The target is a glutathione transferase from Agaricomycetes.

Target sequence: MVKLYGFSTSTCTRLVALVCKEKEIPYELISVDLTKGEQKLPGFVEKQPFGQVPYIDDDGFILYESRAIARYLSKKYSNQGTSLIPTDPQAEALFEQAASVELTNFSSFVAPICVEKVFKPRRGLQTNEDKVNELLTALAPKLDTYEVILGKQQYLAGDDVTLADLSHLPYGTMFNQIYGELFESRPNVARWWKAISNRPSWLAVKGGA

Starting minibinder sequence: GPEDLPEEWFDVFSFEQLLNIGRGRYAKKYGLDPSDPEPSEEQLVDFLNTPDGRDAVGDVMYDVFF

Structure prediction before any mutation:
């Protein structure tokens, strides 16, 4: 059984849990209490040297980095659940292209926006509105490009959902709560977001892995 | 009580989780060890409403999301 060492509401822990739901992989959440600093203990750091959640233990195989874990699980359990990574070499290359797009053209802007708009105020710090505006200005043409891509195909890597689409869900859900108009004003982005965010796998874990 | 803390913190943490965060930073700030008396709930709530307490919650919240 896959043991998922994580924190129930962590974005990265929920991405791994989401993949487990899509692939019909039974897993056990081993709670790592971030509120007690358990991720900083020597035993944890031996498995995840950055002191971050999650990592998995798959029958003695230790792996961290949620996007790496997602690929590992998708390939190991390719015979069950949703097919998340294509096996044809060209289709797999288009998947990897889309996965790189998610990291470099979406999350790299969305995560810092969430830091400024959500996390700084909760710490009693002031949002740097100039930084948010710069990030939104950079993100907007990326979403316009998403709109063009999604007008030609159902998902970012083709006509079938892949892990590249699903990787948008944890940060994208938080972003959409703040700037939902940015998705809704783009009909193809809106359709795509509705399709992935209403998947039973995400609904099962969006409130906790 | 829970009503004395910022409402938005409860989007991420339970009251007991917030007390755990406070307890850890409180112990570090005042040099407490396991043999020292635990701070009361009221002391932890008051501490969480200080800049150091808010910073402690923010640090853990960052780890939840990044």
């Amino acid at each position: 059984m896959v043991k998922l060492y994580g924190f129930s509401t962590s974005t990265c822990t929920r991405l791994v849990a989401l993949v487990c739901k899509e692939k019909e992989i039974p897993y056990e959440l081993i709670s790592v209490d971030l509120t007690k600093g358990e991720q900083k203990l020597p035993g944890f750091v031996e498995k995840q040297p950055f002191g971050q959640v999650p990592y998995i233990d798959d029958d003695g195989f230790i792996l961290y980095e949620s996007r790496a874990i997602a690929r590992y699980l998708s390939k190991k359990y390719s015979n069950q659940g949703t097919s998340l990574i294509p096996t044809d070499p060209q289709a797999e290359a288009l998947f990897e292209q889309a996965a790189s797009v998610e990291l470099t053209n979406f999350s790299s802007f969305v995560a810092p926006i969430c830091v400024e708009k959500v996390f700084k105020p909760r710490r009693g710090l002031q949002t740097n509105e100039d930084k948010v505006n710069e990030l939104l200005t950079a993100l907007a043409p990326k979403l316009d490009t998403y709109e063009v891509i999604l007008g030609k195909q159902q998902y970012l890597a083709g006509d079938d959902v892949t892990l590249a689409d699903l990787s948008h869900l944890p940060y994208g859900t938080m972003f959409n709560q703040i700037y939902g108009e940015l998705f809704e004003s783009r009909p193809n982005v809106a359709r795509w977001w509705k399709a992935i965010s209403n998947r039973p796998s995400w609904l099962a874990v969006k409130g906790g892995a | 009580g829970p009503e004395d803390l910022p409402e938005e913190w409860f989007d991420v943490f339970s009251f007991e989780q917030l007390l755990n965060i406070g307890r850890g930073r409180y112990a570090k700030k005042y040099g407490l060890d396991p043999s020292d008396p635990e701070p009361s709930e009221e002391q932890l709530v008051d501490f969480l409403n200080t800049p150091d307490g808010r910073d402690a919650v923010g640090d853990v919240m960052y780890d939840v999301f990044f």

Every structure and every effect on binding here is computed, a model's judgement of the interface rather than a measurement.

## Candidate 1: D59W/F66Y

The binder's Asp59 forms a salt bridge with target Arg123, and its Phe66 rests against target Ala111 and Val115. Were the binder to carry D59W/F66Y, how would it fare relative to the starting design, our reference?

Prediction: Likely worse than the reference.

The model cannot place this candidate reliably. Tryptophan gives up the charge pairing and tyrosine brings a hydroxyl to a nonpolar patch, so either replacement could be responsible.

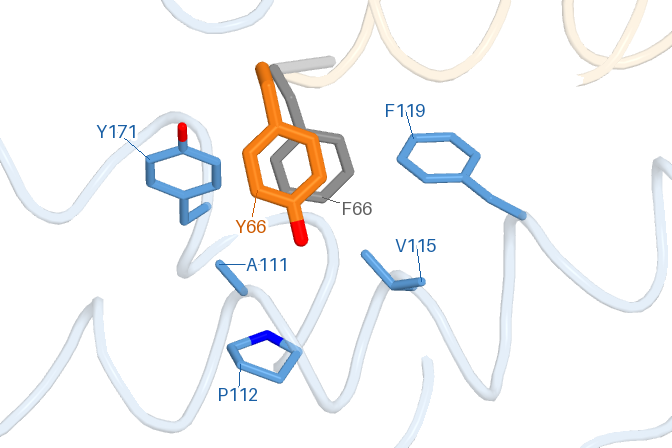
F66Y near target Ala111, Val115 and Phe119, with the old side chain gray, the new one orange and target residues blue. The close-ups each come from a single predicted structure, whose polar contacts are dashed; the text follows the consensus of the predictions, so the two can differ.

## Candidate 2: F65T/F66L

Binder Phe65 lies against target Thr11, Phe119 and Met174, and its backbone hydrogen-bonds to Thr11 and Tyr171. Its neighbour Phe66 covers target Ala111 and Val115. Does F65T/F66L reduce affinity?

Prediction: Yes, it reduces it sharply.

No dependable binding arrangement emerges. Two smaller side chains probably cannot cover the hydrophobic surface that the rings did.

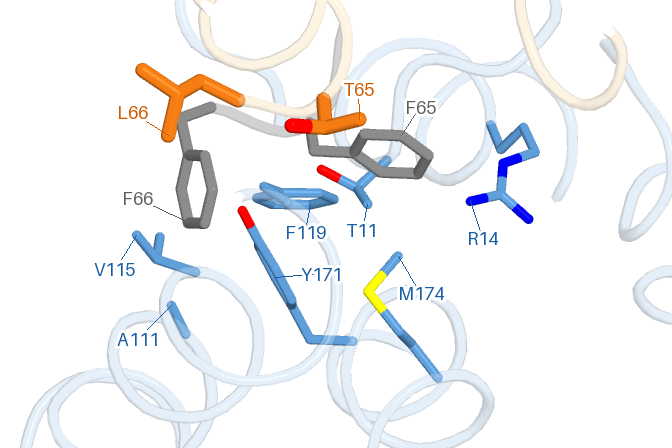
F65T/F66L among target Thr11, Val115, Phe119 and Met174.

## Candidate 3: G58Y/D63T

In the binder's fourth helix, Gly58 grazes target Arg123 and Asp63 hydrogen-bonds to target Gln39. Does G58Y/D63T favour binding or disfavour it?

Prediction: Strongly disfavours it.

The binder's placement becomes uncertain. Tyrosine may not fit where glycine sat, and threonine may not sustain the hydrogen bond, but we cannot separate the two effects.

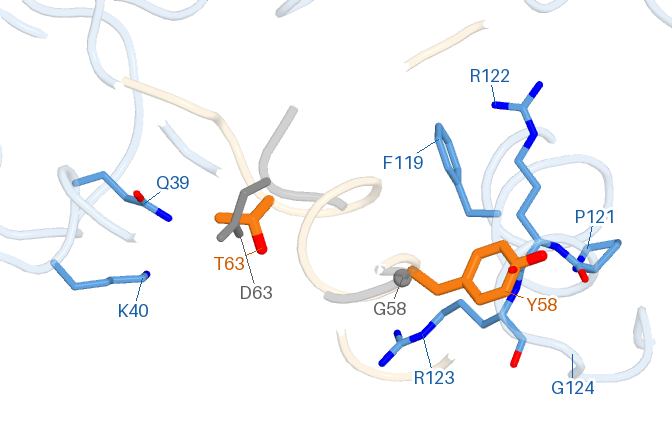
G58Y/D63T laid onto the reference's pose, near target Gln39, Arg122 and Arg123.

## Candidate 4: E8I/I21L

Glu8, in the binder's first helix, touches target Arg122, while Ile21, in its second, touches target Thr35. Is it true that E8I/I21L would leave binding unaffected?

Prediction: No, binding would drop steeply.

The modelled complex is too doubtful to read. Losing a negative charge near arginine could matter, as could moving the branch point of the side chain that meets target Thr35.

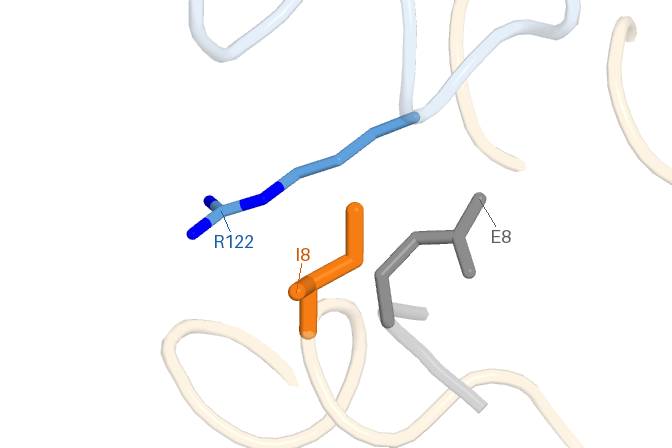
E8I beside target Arg122.

## Candidate 5: G58E/F65V

Binder Gly58 only brushes target Arg123, whereas binder Phe65 nestles among target Thr11, Phe119 and Met174. Is G58E/F65V affinity-enhancing, affinity-reducing or neutral?

Prediction: Affinity-reducing, by a wide margin.

Glutamate could in principle pair with the arginine, but the model finds no convincing fit. Loss of the ring is a plausible cause, though it is not tested alone here.

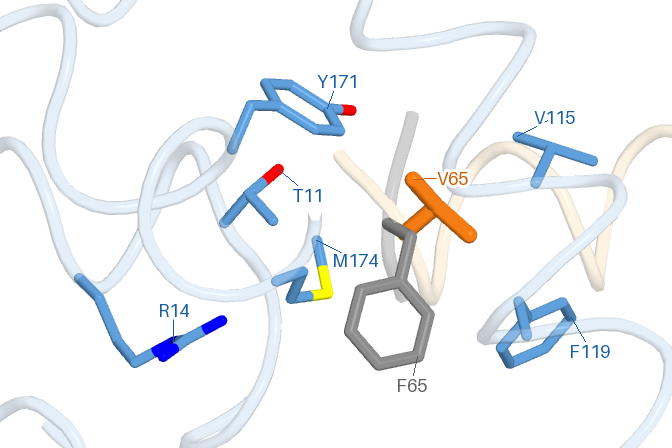
F65V near target Thr11, Phe119 and Met174.

## Candidate 6: F65R

Now only binder Phe65 changes, the residue facing target Thr11, Phe119 and Met174. With F65R, how would the binder compare with the reference?

Prediction: Likely far worse.

No clear binding mode remains. Arginine is long but charged, which suggests that this patch needs nonpolar bulk. The candidates carrying the smaller threonine and valine fit that reading.

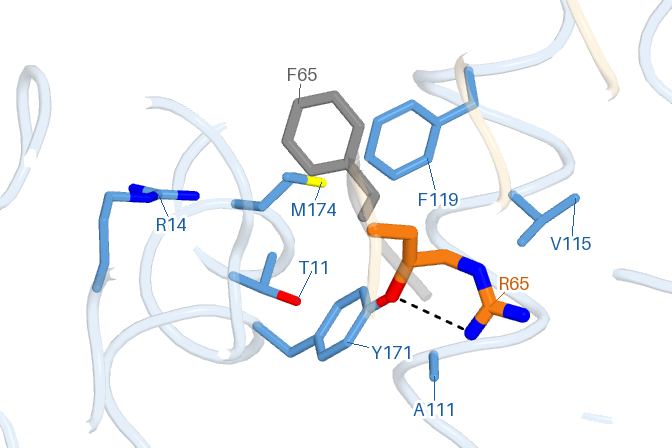
F65R with target Arg14, Phe119, Tyr171 and Met174.

## Candidate 7: V64I

Val64, late in the binder's fourth helix, contacts target Phe7 and Leu34, and its backbone hydrogen-bonds to target Ser10 and Thr11. Does V64I reduce affinity?

Prediction: No, it raises it greatly.

Ile64 keeps the contact with target Phe7 and the backbone-to-backbone bond with Thr11. Its backbone bonding now centres on Thr11, and the links to Ser10 and Leu34 lapse. Elsewhere, binder Ile21 gains a backbone-to-backbone hydrogen bond with target Thr35, while binder Phe13 leaves target Phe7. The extra carbon may seat the binder a little differently and more snugly. V64I is carried forward as the new reference.

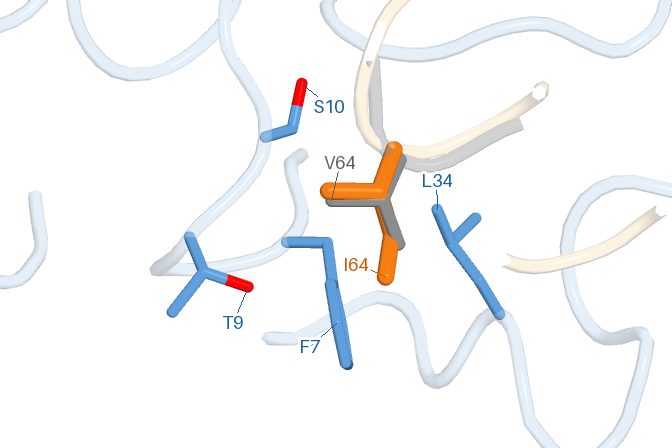
V64I with target Phe7, Thr9, Ser10 and Leu34.

## Candidate 8: N20Y

Asn20, in the binder's second helix, sits against target Thr35 and Lys36. Does N20Y favour binding or disfavour it?

Prediction: Disfavours it heavily.

The model no longer settles on a position for the binder. A large ring may crowd a spot that accommodates a compact amide.

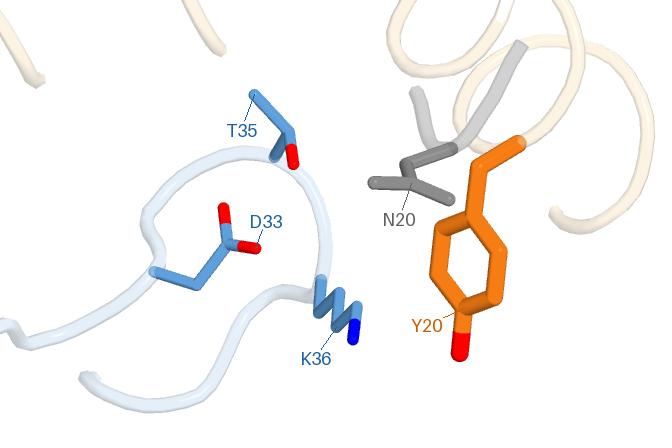
N20Y near target Asp33, Thr35 and Lys36.

## Candidate 9: E8F/R54K

Binder Glu8 leans on target Arg122, and binder Arg54 just reaches target Arg123 and Gly124. Would E8F/R54K leave binding unaffected?

Prediction: No, binding would drop.

Phe8 still meets target Arg122, and Lys54 skims target Arg123. The contacts change too little to explain the decline.

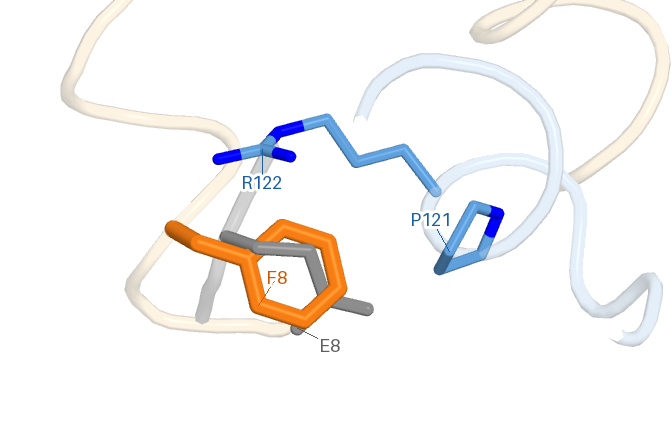
E8F beside target Pro121 and Arg122.

## Candidate 10: I21S

Binder Ile21 presses against target Thr35, and their backbones share a hydrogen bond. Should we class I21S as affinity-enhancing, affinity-reducing or neutral?

Prediction: Strongly affinity-reducing.

There is no trustworthy complex to inspect. Small, polar serine probably cannot cover the threonine's methyl group as isoleucine can. The earlier leucine candidate hints that shape matters too, although it carried a second replacement.

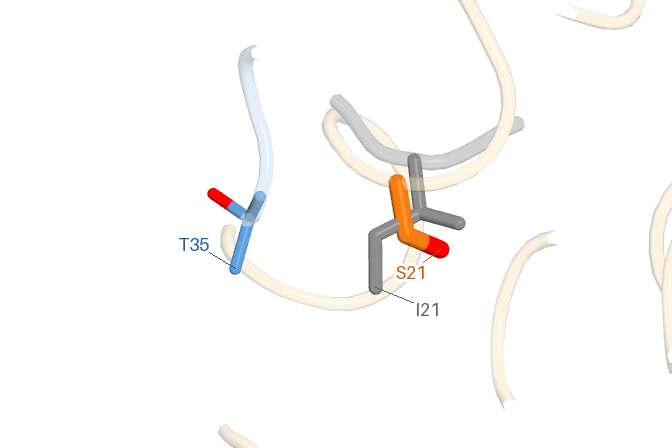
I21S overlaid on the reference's pose, beside target Thr35.

## Candidate 11: D11E/D55F

The binder's Asp11 and Asp55 form salt bridges with target Arg122 and Arg123 respectively, and the Asp55 backbone also hydrogen-bonds to Arg123. Were the binder to carry D11E/D55F, how would it fare?

Prediction: Likely better than the reference.

Glu11 makes no lasting contact, while Phe55 lies against target Arg123. Binder Tyr62 gains contact with target Phe119 and Arg123, and binder Arg54 with target Gly124. Meanwhile, binder Trp9 loses its hydrogen bond to the backbone of target Arg122, and binder Phe65 parts from target Ala111.

Aromatic rings can lie well along arginine, so the added packing may outweigh the lost salt bridges, though neither replacement earns the credit alone. Both join V64I in the new reference.

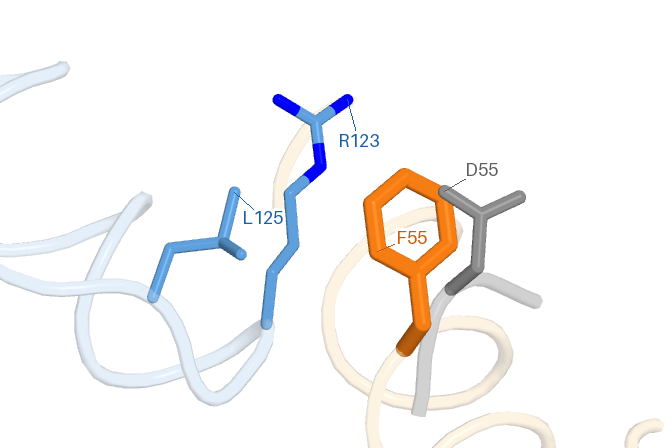
D55F with target Arg123 and Leu125.

## Candidate 12: I21A/F66E

Binder Ile21 holds target Thr35, and binder Phe66 now spans target Ala111, Val115, Phe119 and Tyr171. Does I21A/F66E lower affinity?

Prediction: Yes, it lowers it severely.

The model is unsure where this candidate sits. Alanine shrinks one hydrophobic contact and glutamate puts a charge into another, so both may contribute.

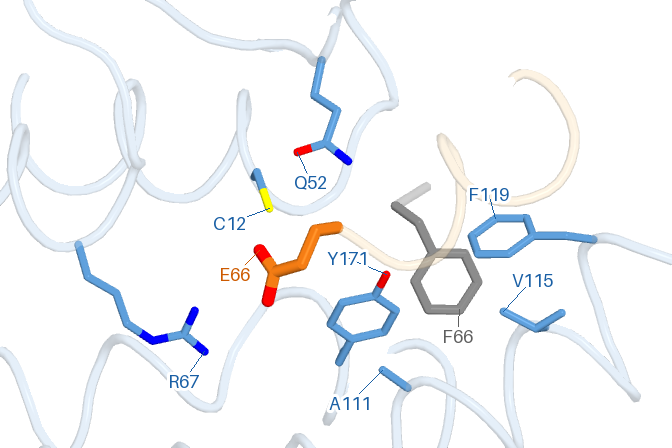
F66E near target Ala111, Val115, Phe119 and Tyr171.

## Candidate 13: N20F/F55Y

Binder Asn20 adjoins target Thr35 and Lys36, and binder Phe55 rests on target Arg123. Does N20F/F55Y help binding or hinder it?

Prediction: Hinders it greatly.

No reliable arrangement appears. The resemblance to N20Y points toward the ring at position 20, but the new hydroxyl at position 55 cannot be cleared.

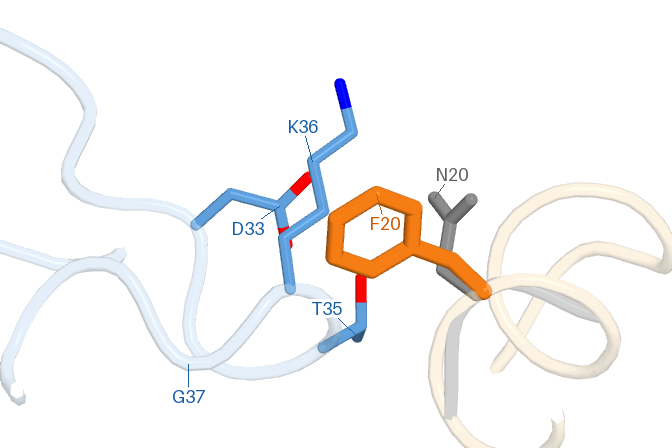
N20F superimposed on the reference's pose, near target Asp33, Thr35 and Lys36.

## Candidate 14: R54K

In the current reference, binder Arg54 hydrogen-bonds to the backbone of target Pro121 and lies along target Arg123 and Gly124. Is it true that R54K would leave binding unaffected?

Prediction: No, binding would fall a long way.

Lys54 keeps the positive charge but loses the hydrogen bond, and only glances off target Arg122 and Arg123. Arginine's reach and broad hydrogen-bonding tip therefore seem to supply something that charge alone does not.

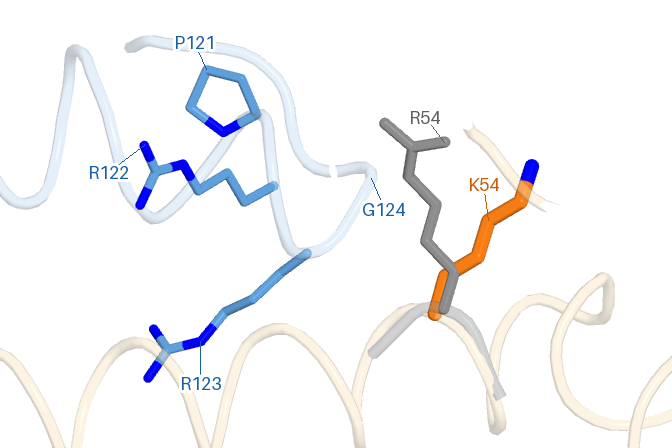
R54K with target Pro121, Arg122, Arg123 and Gly124.

## Candidate 15: M61F

Met61, in the binder's fourth helix, touches target Arg122. Is M61F affinity-enhancing, affinity-reducing or neutral?

Prediction: Affinity-reducing, and severely so.

The binding geometry becomes uncertain. Both side chains are hydrophobic, so the likely difficulty is shape: methionine can bend into a space that a rigid ring cannot.

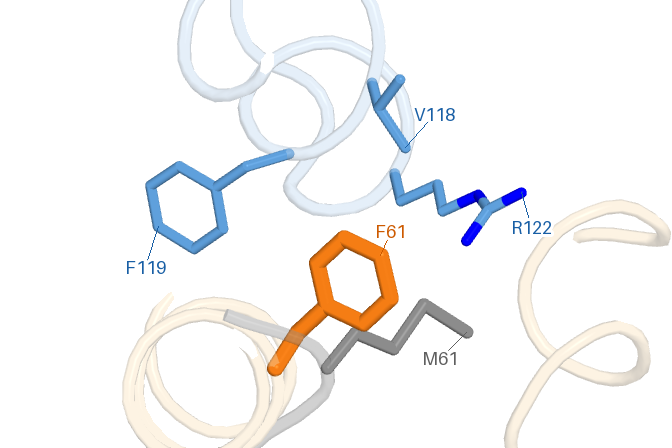
M61F near target Val118, Phe119 and Arg122.

## Candidate 16: V60Y/Y62L

Binder Val60 tucks against target Leu34 and Thr35, and binder Tyr62 against target Phe119 and Arg123. How would a binder carrying V60Y/Y62L fare?

Prediction: Likely much worse than the reference.

The model offers no firm placement. Added bulk at position 60 may clash, the lost ring at position 62 may leave a gap, or both may happen.

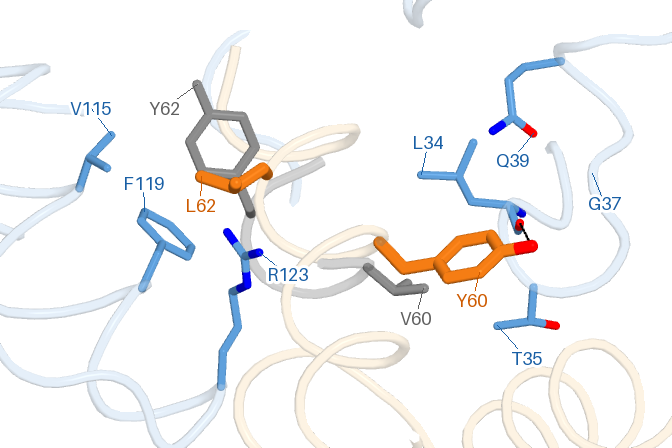
V60Y/Y62L among target Leu34, Thr35, Phe119 and Arg123.

## Candidate 17: N20D

Binder Asn20 contacts target Thr35 and Lys36, and aspartate offers nearly the same shape with a negative charge. Does N20D reduce affinity?

Prediction: Yes, by a large margin.

Asp20 still touches target Lys36 but sits close to target Asp33, and binder Tyr62 loses contact with target Phe119. Repulsion between the aspartates is the likely cause. Taken with the aromatic candidates, this suggests that position 20 needs to be both compact and uncharged.

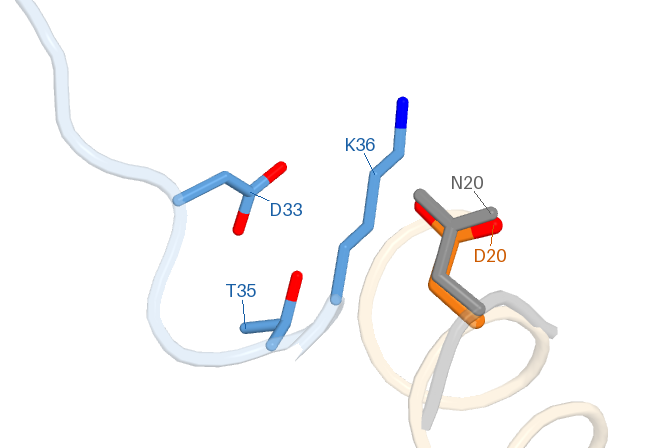
N20D beside target Asp33, Thr35 and Lys36.

## Candidate 18: K29L/F55A

Lys29, in the binder's second helix, has no persistent partner on the target, while binder Phe55 meets target Arg123. Does K29L/F55A favour binding or disfavour it?

Prediction: Strongly disfavours it.

Neither new residue keeps hold of the target. Binder Arg54 also loses target Gly124, and binder Tyr62 loses target Phe119 and Arg123. These are the contacts that arrived with D11E/D55F, so the Phe55 ring plausibly supports its neighbours, although no candidate changes it alone.

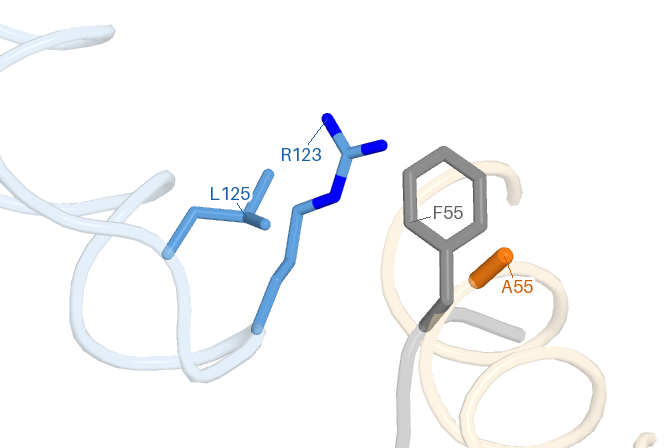
F55A near target Arg123 and Leu125.

## What the target asks of a binder

The best design overall is candidate 11, which carries D11E/D55F/V64I and is predicted to bind far better than the start, with a confidently modelled interface.

Final sequence: GPEDLPEEWFEVFSFEQLLNIGRGRYAKKYGLDPSDPEPSEEQLVDFLNTPDGRFAVGDVMYDIFF

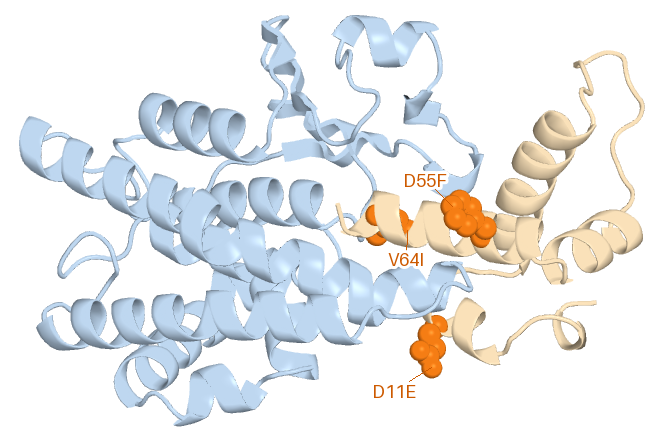
The whole final complex, with the target pale blue, the binder pale orange and the side chains of D11E/D55F/V64I as orange spheres.

The predictions favour a hydrophobic end to the binder. Isoleucine is preferred to valine at position 64, where it meets target Phe7 and Thr9 and bonds through its backbone to target Thr11. Phenylalanines at 65 and 66 together cover target Ala111, Cys114, Val115, Phe119, Tyr171 and Met174.

Around target Arg123, they favour the binder's aromatic Phe55 and Tyr62 alongside a salt bridge from Asp59. Arginine at binder position 54 reaches the backbone of target Pro121, and flexible methionine at 61 suits target Arg122. Around target Thr35, where binder Phe13 and Gln17 also rest, they favour a compact, neutral Asn20 and the branched, nonpolar Ile21 and Val60.

They argue against shrinking or charging the binder's terminal rings, and against a ring or negative charge at 20, a small polar residue at 21, lysine at 54 and a rigid ring at 61. Bulk at 58 or 60 also looks unfavourable, though that rests only on paired replacements.